# Mutations at a two-helix interface on an archease domain

## The starting design and its seat

The target was an archease domain-containing protein from Nitrosopumilales, shown here as what may be one domain of the full protein.

Target sequence: MSYKFLDHATDAIIEITAKDIKEAFALAAEAEINLTLDQDKVEEKGKMDFNANGKDLRYLLFSWLEEIPFLLITEGFAIKRIEFNIEENDGYTIKATAYGEPLDVQKHNFKVEIKAPTFYDMEIRTNGKVYMRFLLDL

The binder was a 70-residue minibinder that met the target through two helices.

Starting design: DKKEKRKILAKLKKRYYELKAIENEALEEIDKLKEENKDYKKVEKIVNSIQSIMQILMLILKYLRYNVMQ

A model of the two together, with the target as the first chain:
């Protein structure tokens, strides 16, 4: 007779290479969306506005990464596409609109709930092409 | 009863975003303390507490959304 504890909680580490910061943030959102569900199966039937801000790019990324799971999981809004702008005025702000529809577990093939982003081992490099790495707590 | 649940949902959603704003301010304070080579561990614990409360609010909001839509 035996027992063991199965590891249920996992982390996700995402690594991004992009041509600029806007593309990197778009890819970061796509990573969270596709970790949670199949983005390809989402239809654009409605929209939800949201914002993010931070004094620098790392805090902006953290704020951005908090908003995506809030929409997907807390609001139950499956995201197909995001339109957004990044503004720099003594810090950073993002004004965004998510296009999608109410979450349907079977239609969208819901997979995992993201609990939170972390600052653990977070890296953003902007010399030339953009490199970005972050960890999500699942 | 749906009307009352929607009012509670709106209030709790407002509280979530208020906590997100405080989280941001606390994170900025940590950065300032690091630049000044000062101890930031107490502020770090406050951030962790805020984040825990935000996660609890997300669960409550998810539950209320489900019940409002039924």
């Amino acid at each position: 007779m035996s027992y063991k504890f199965l590891d249920h909680a996992t982390d996700a580490i995402i690594e991004i290479t992009a041509k600029d910061i806007k593309e990197a943030f778009a890819l970061a959102a796509e990573a969270e969306i596709n970790l949670t569900l199949d983005q390809d199966k989402v239809e654009e039937k409605g929209k939800m506005d949201f914002n993010a801000n931070g004094k620098d790019l790392r805090y902006l990324l953290f704020s951005w990464l908090e908003e995506i799971p809030f929409l997907l999981i807390t609001e139950g809004f499956a995201i197909k596409r995001i339109e957004f702008n990044i503004e720099e005025n003594d810090g950073y702000t993002i004004k965004a609109t998510a296009y999608g529809e109410p979450l349907d577990v079977q239609k969208h093939n819901f997979k995992v709930e993201i609990k939170a982003p972390t600052f653990y081992d977070m890296e953003i490099r902007t010399n030339g092409k953009v490199y970005m790495r972050f960890l999500l707590d699942l | 009863d749906k009307k009352e649940k929607r009012k509670i949902l709106a209030k709790l959603k407002k509280r979530y975003y208020e906590l997100k704003a405080i989280e941001n301010e606390a994170l900025e304070e940590i950065d300032k303390l690091k630049e000044e080579n000062k101890d930031y561990k107490k502020v770090e614990k406050i951030v962790n507490s805020i984040q825990s409360i935000m996660q609890i609010l997300m669960l409550i909001l998810k539950y209320l959304r489900y019940n409002v839509m039924q």

Both structures and outcomes were computed, not measured: the effect of each mutation was inferred from how a structure prediction model rated the interface. Whether any of these designs binds is unknown.

In the starting model, helix 1 of the binder ran along target helix residues from Tyr59 to Glu75. Binder Lys13 paired with target Glu75, binder Tyr16 and Tyr17 lay against target Phe70, and binder Lys20 reached target Ser63, Glu66 and Glu67. Further along, binder Leu27 sat among target Tyr59, Phe62 and Phe119. Helix 2 of the binder added Met58 and Leu61 against target Phe70, Lys62 paired with target Glu113, and Arg65 beside target Glu75. Each round below was compared with the incumbent, the best design up to that point.

## Leu27 and the near end of helix 2

Round 1 tested Leu27→Glu on binder helix 1, and the mutation was expected to reduce affinity. Leu27 had rested against target Tyr59, Phe62 and Phe119, with its backbone hydrogen-bonded to Tyr59. The model could not place the glutamate variant reliably. A likely reason is that a negative charge is poorly suited to three aromatic neighbors. The starting design remained the incumbent.

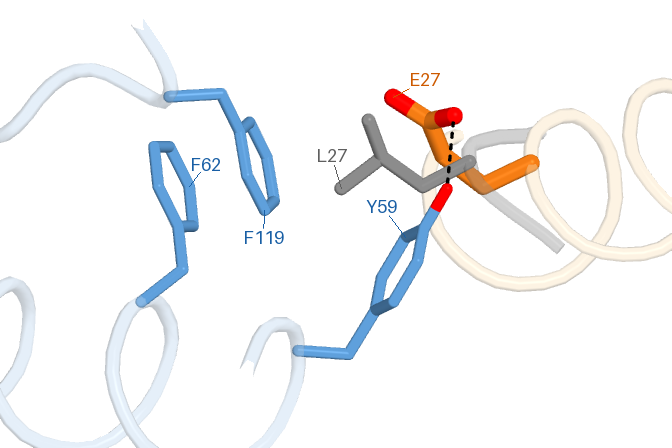
Close-up of Leu27→Glu, with the old side chain in gray, the new one in orange and target Tyr59, Phe62 and Phe119 in blue. In every panel, a dashed line is a polar contact in that particular model; the text counts only contacts that most of the models share.

Round 2 combined Met54→Leu and Gln55→Val on binder helix 2. Together they were predicted to reduce affinity. Met54 had only grazed target Glu66, and Gln55 had only grazed target Lys115 and Ala116. The variant had no dependable placement, and such slight contacts do not explain the result. Nor can the two mutations be told apart. The incumbent was unchanged.

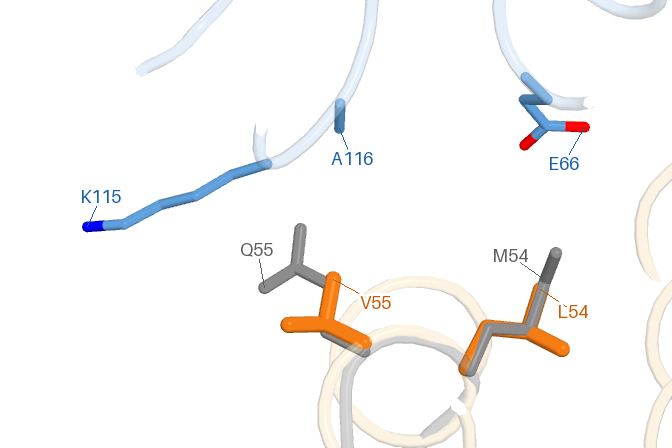
Close-up of Met54→Leu and Gln55→Val, laid onto the earlier design's pose, with target Glu66, Lys115 and Ala116.

## The Ser63 to Phe70 stretch

In round 3, Lys20→Arg on binder helix 1 was expected to reduce affinity. The lysine side chain had hydrogen-bonded to target Ser63 and to that residue's backbone, while pairing with the charges of target Glu66 and Glu67. Arginine keeps the positive charge, yet its position could not be predicted with confidence. Its larger head group may fit this crowded polar site less well. The lysine stayed.

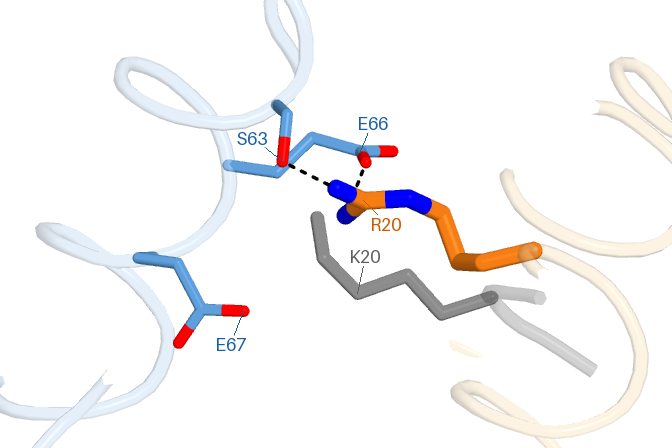
Close-up of Lys20→Arg, with target Ser63, Glu66 and Glu67.

Round 4 changed Gln51→Asn on binder helix 2, with affinity again expected to be reduced. Gln51 had made only a marginal contact with target Phe62. Asparagine carries the same amide on a shorter side chain, but the model gave no trustworthy arrangement for it. The contacts leave this outcome largely unexplained, and the incumbent stood.

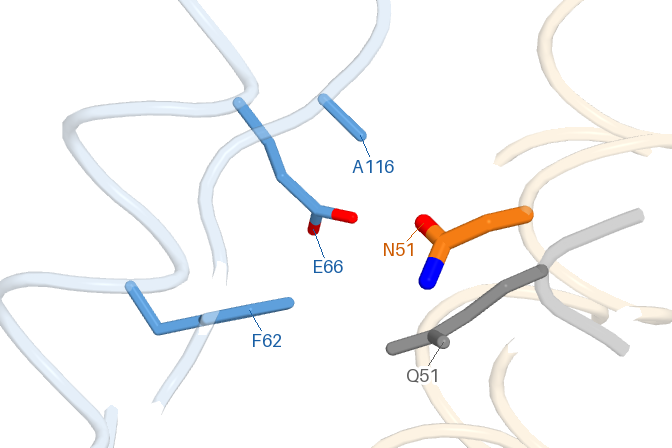
Close-up of Gln51→Asn, with target Phe62, Glu66 and Ala116.

Round 5 replaced Tyr17→Ala on binder helix 1, a mutation predicted to reduce affinity. Tyr17 had hydrogen-bonded to target Glu67 and lain against both Glu67 and Phe70. Alanine is too small to replace those contacts, which probably accounts for the loss, although the variant's own pose was uncertain. Tyr17 was retained.

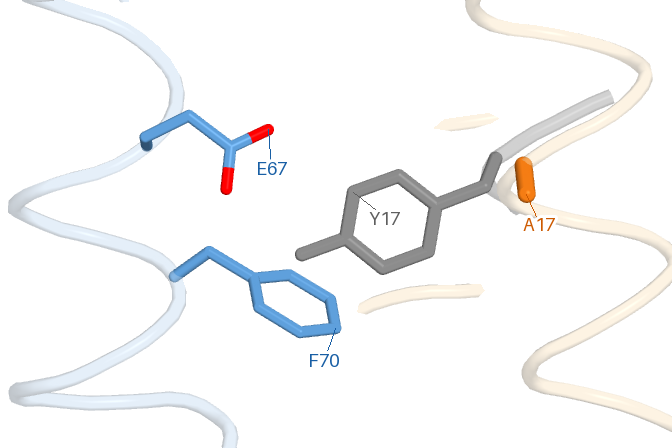
Close-up of Tyr17→Ala, laid onto the earlier design's pose, with target Glu67 and Phe70.

## The Tyr59, Phe62 and Phe119 cluster

Round 6 returned to position 27 with Leu27→His, which was expected to enhance affinity greatly. Histidine kept all of the leucine's listed contacts: the backbone hydrogen bond to target Tyr59 and the packing against Tyr59, Phe62 and Phe119. An aromatic ring may simply suit these aromatic neighbors. Nearby, binder Glu28 gained contact with target Tyr59, including a backbone hydrogen bond, and binder Lys20 shifted its packing from target Glu67 to Glu66. The histidine variant became the incumbent.

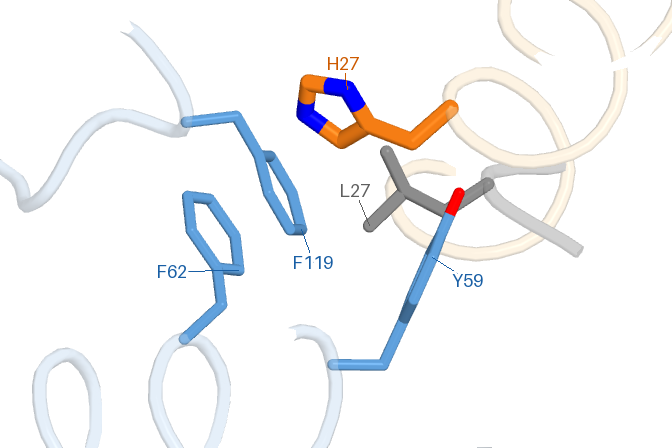
Close-up of Leu27→His, with target Tyr59, Phe62 and Phe119.

## The Phe70 and Thr74 patch

Round 7 paired Met54→Asp with Leu61→Ile, both on binder helix 2, and the pair was expected to reduce affinity greatly. Met54 had barely met target Glu66, whereas Leu61 had lain against target Phe70 and Thr74. No firm pose emerged. Bringing a negative charge near Glu66 may have contributed, but the shares of the two mutations cannot be separated. Neither was carried forward.

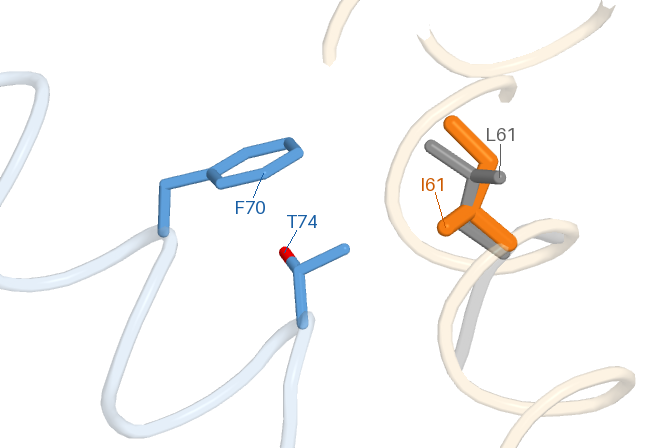
Close-up of Leu61→Ile from the paired variant, laid onto the earlier design's pose, with target Phe70 and Thr74.

Round 8 tested Leu61→Glu alone, and a large reduction in affinity was predicted. The leucine's greasy contact with target Phe70 and Thr74 was exchanged for a charged side chain whose placement was unclear. Target Glu75 is also close by, so the likely problem is a negative charge in a partly hydrophobic, already acidic spot. Leu61 remained in the incumbent.

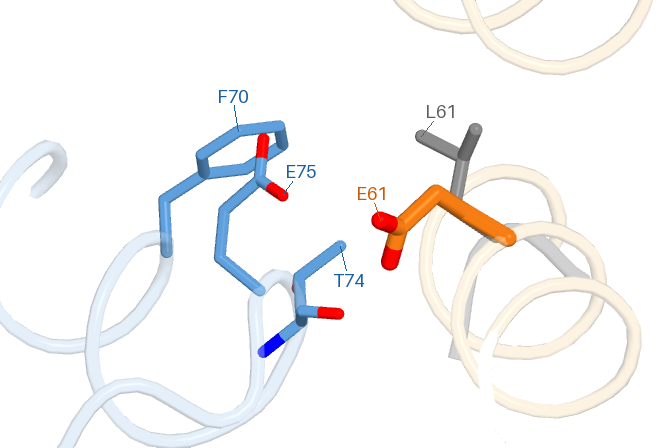
Close-up of Leu61→Glu, laid onto the earlier design's pose, with target Phe70, Thr74 and Glu75.

## Helix 2 positions without target contact

Round 9 joined Tyr63→Glu and Tyr66→Asn on binder helix 2, and together they were expected to enhance affinity. Neither position touched the target steadily before or after, so the contacts do not explain the gain. Polar side chains may be better suited to positions exposed to water, but the credit cannot be divided. Both mutations entered the incumbent.

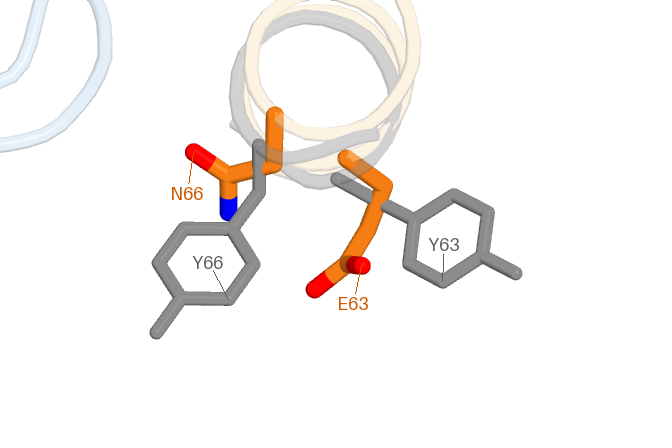
Close-up of Tyr63→Glu and Tyr66→Asn, with no target residue close enough to be drawn.

## Lys55, Tyr59 and Phe70

Round 10 introduced Glu28→Tyr on binder helix 1, and the change was expected to reduce affinity. The tyrosine still lay against target Lys55 and Tyr59, but the backbone hydrogen bond to Tyr59 was gone. The mutation also removed a negative charge beside the positive Lys55, a plausible cost. Glu28 was kept.

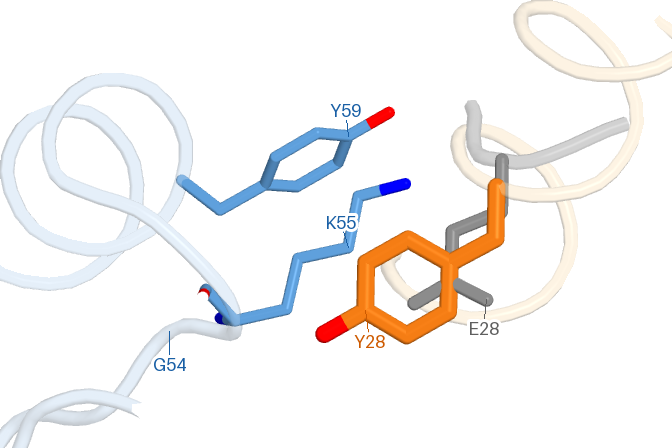
Close-up of Glu28→Tyr, with target Gly54, Lys55 and Tyr59.

Round 11 made Tyr16→Trp on binder helix 1, and affinity was expected to be enhanced. Tyr16 had rested on target Phe70; the tryptophan did so too and also reached target Glu66. Its larger aromatic surface probably helped. Elsewhere, binder Asn24 gained contact with target Tyr59 and binder Met58 with target Pro69, while binder Lys20 lost its packing against Glu66. Trp16 joined the incumbent.

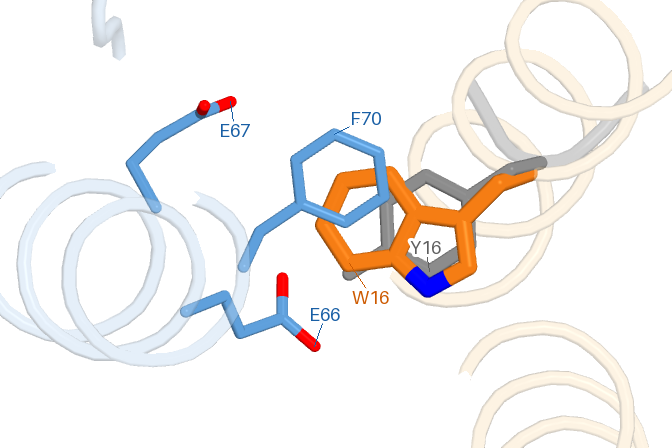
Close-up of Tyr16→Trp, with target Glu66, Glu67 and Phe70.

## From Phe70 to Glu75

Round 12 repeated Leu61→Glu in the updated incumbent, and again it was expected to reduce affinity greatly. Leu61 still lay against target Phe70 and Thr74, and the glutamate version again lacked a reliable pose. The earlier inference, that a negative charge is out of place here, held in the new background. The incumbent did not change.

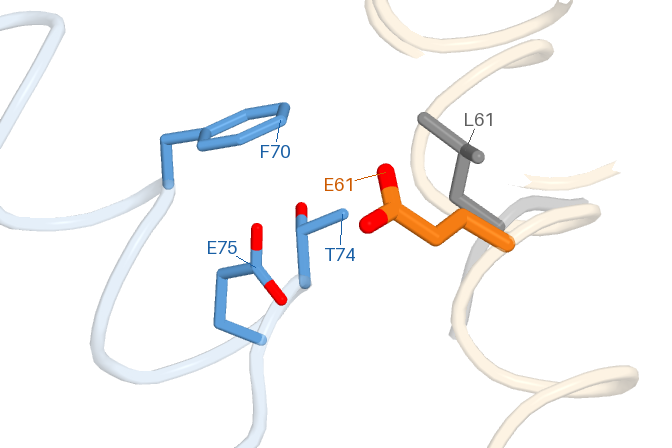
Close-up of Leu61→Glu in the later background, laid onto the earlier design's pose, with target Phe70, Thr74 and Glu75.

Round 13 changed Arg65→Trp near the end of binder helix 2, with a large expected reduction in affinity. The arginine side chain had hydrogen-bonded to the backbone of target Thr74 and Glu75 and lain against Glu75. Tryptophan has no positive charge to offer the acidic Glu75, which may explain the loss, though its pose was unsettled. Arg65 stayed.

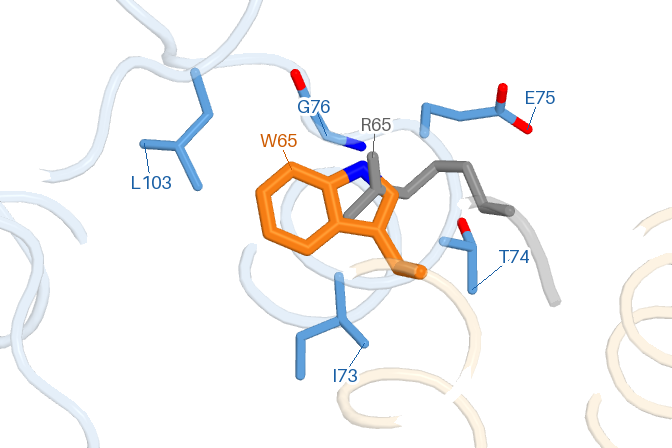
Close-up of Arg65→Trp, with target Ile73, Thr74, Glu75, Gly76 and Leu103.

Round 14 tried Tyr17→Trp on binder helix 1 and was predicted to reduce affinity greatly. Tyr17 had hydrogen-bonded to target Glu67 and packed against Glu67 and Phe70. Tryptophan is also aromatic, but it is bulkier and lacks the hydroxyl group, and either difference could matter. The model did not settle on a pose, and the tyrosine was kept.

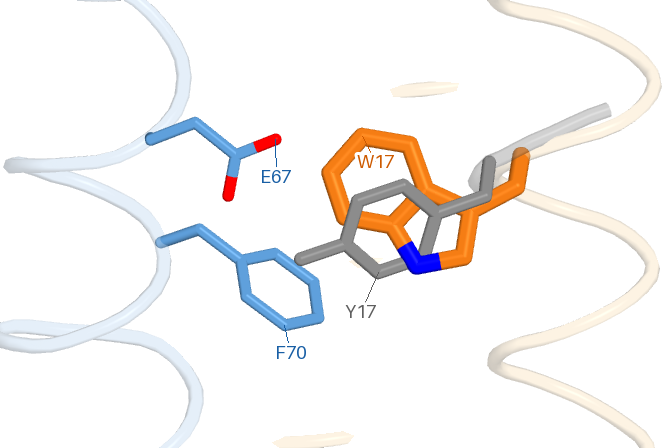
Close-up of Tyr17→Trp, laid onto the earlier design's pose, with target Glu67 and Phe70.

Round 15 coupled Arg65→Phe with Asn67→Ile on binder helix 2, and the combination was expected to reduce affinity greatly. Arg65 had held the same contacts with target Thr74 and Glu75 as before, while Asn67 had no steady target contact. Losing the positive charge at position 65 is a plausible cause, but the effect of Asn67→Ile was not isolated. With the pose uncertain, neither mutation was carried forward.

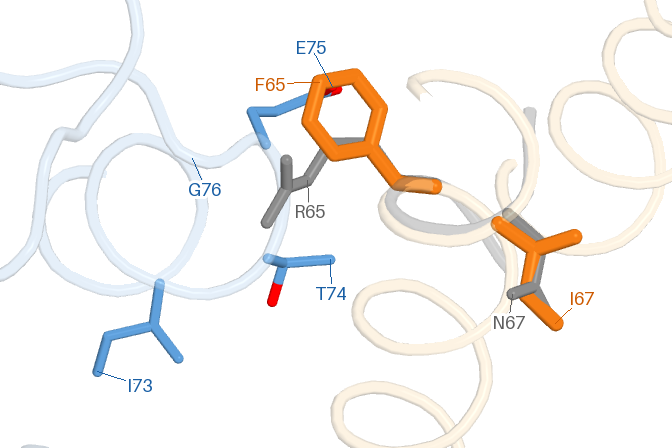
Close-up of Arg65→Phe and Asn67→Ile, laid onto the earlier design's pose, with target Ile73, Thr74, Glu75 and Gly76.

## Helix 1 beside Lys55 and Glu67

Round 16 put Glu28→Tyr into the newer incumbent, where it was still expected to reduce affinity. This time the tyrosine kept both the packing against target Lys55 and Tyr59 and the backbone hydrogen bond to Tyr59. Losing that bond therefore cannot be the whole explanation for both rounds; the missing negative charge near Lys55 fits each. Binder Asn24 also lost its contact with Tyr59. Glu28 remained.

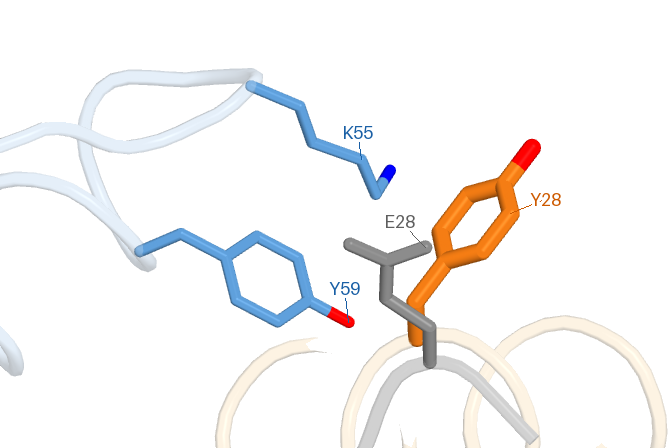
Close-up of Glu28→Tyr in the later background, with target Lys55 and Tyr59.

Round 17 examined Tyr17→Arg, which was expected to reduce affinity. Arginine formed a salt bridge with target Glu67, but the tyrosine's contact with target Phe70 disappeared. Binder Lys20 also gave up its salt bridge with target Glu66, though it now packed against that residue. The new charge pair apparently did not make up for the lost aromatic contact. Tyr17 stayed in place.

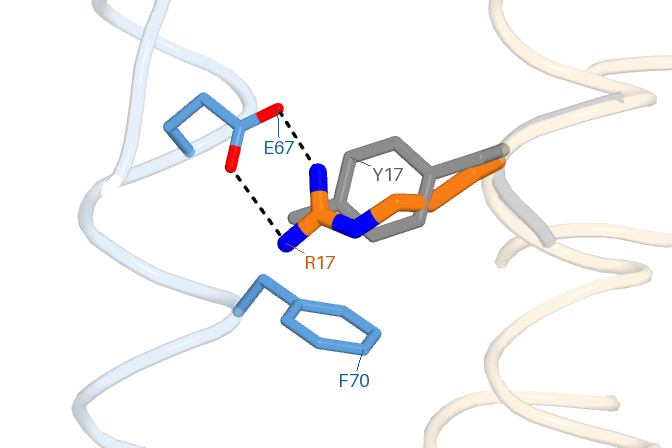
Close-up of Tyr17→Arg, with target Glu67 and Phe70.

## Helix 2 beyond the direct contacts

Round 18 made Leu57→Lys on binder helix 2, and affinity was expected to be greatly reduced. Position 57 had no steady target contact with either residue, but neighboring binder Met58 lost its contact with target Pro69. That small change hardly accounts for so large an effect. Leu57 may instead support the binder's own packing, where a charge would be unwelcome. The incumbent was retained.

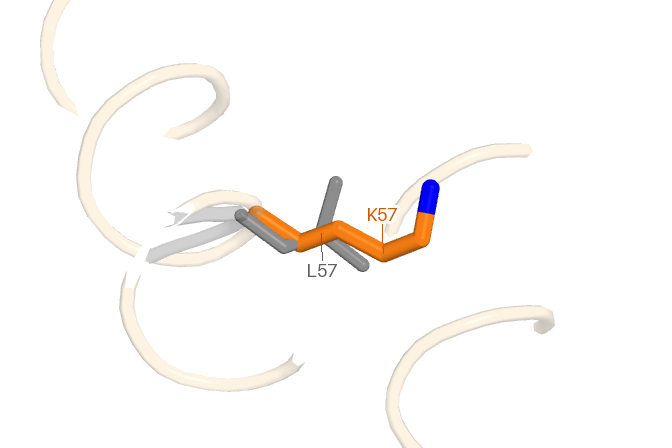
Close-up of Leu57→Lys, with no target residue close enough to be drawn.

Round 19 tested Val68→Arg near the end of binder helix 2, and affinity was expected to stay about the same. Neither side chain had a steady target contact, in keeping with the negligible effect. The mutation was not adopted.

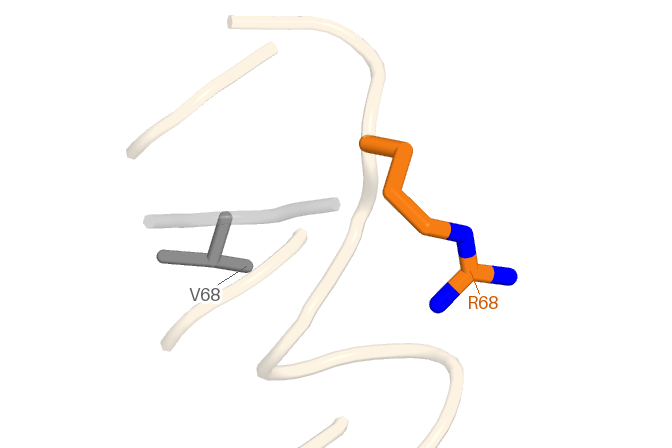
Close-up of Val68→Arg, with the old binder laid onto the new pose and no target residue close enough to be drawn.

## The best design and what the target favors

The best design carried Tyr16→Trp, Leu27→His, Tyr63→Glu and Tyr66→Asn, and was expected to have greatly enhanced affinity relative to the start.

Best design: DKKEKRKILAKLKKRWYELKAIENEAHEEIDKLKEENKDYKKVEKIVNSIQSIMQILMLILKELRNNVMQ

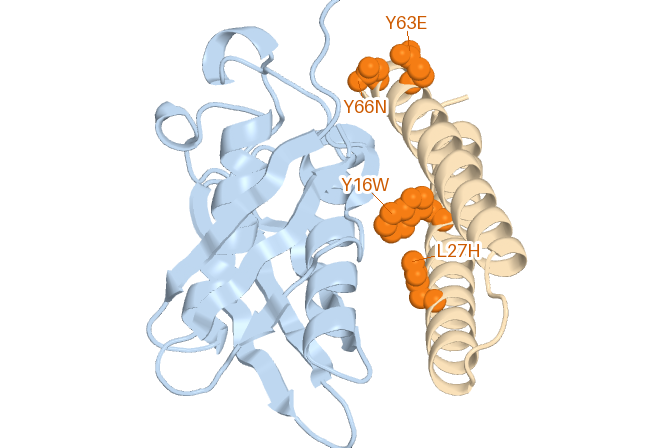
The whole final complex, with the target in pale blue, the binder in pale orange and the side chains that differ from the start as orange spheres.

The predictions favored a binder that matched both the aromatic and the charged parts of this surface. Beside target Tyr59, Phe62 and Phe119, position 27 favored histidine over leucine, while glutamate did poorly. Against target Phe70, position 16 favored the broad ring of tryptophan. Position 17 favored tyrosine, which touched both Phe70 and Glu67; alanine, tryptophan and arginine all fell short.

Charge needed to be placed with care. Target Glu66, Glu67 and Glu75 favored positive partners, with lysine preferred to arginine at position 20. Arginine was favored at position 65, although one of its two replacements there came with a second mutation. Near target Lys55, glutamate at position 28 was preferred to tyrosine in two backgrounds. Position 61 favored leucine against Phe70 and Thr74, and glutamate there was strongly disfavored in both backgrounds tested; isoleucine was seen only alongside another mutation, so its own effect is unknown.

Positions without direct contact also mattered. The polar pair at 63 and 66 was favored, though only as a pair, whereas lysine at 57 was strongly disfavored and arginine at 68 made little difference. For this target, the predictions favor keeping aromatic side chains against Phe70, positive ones beside the glutamates, and negative ones away from the Phe70 and Thr74 patch.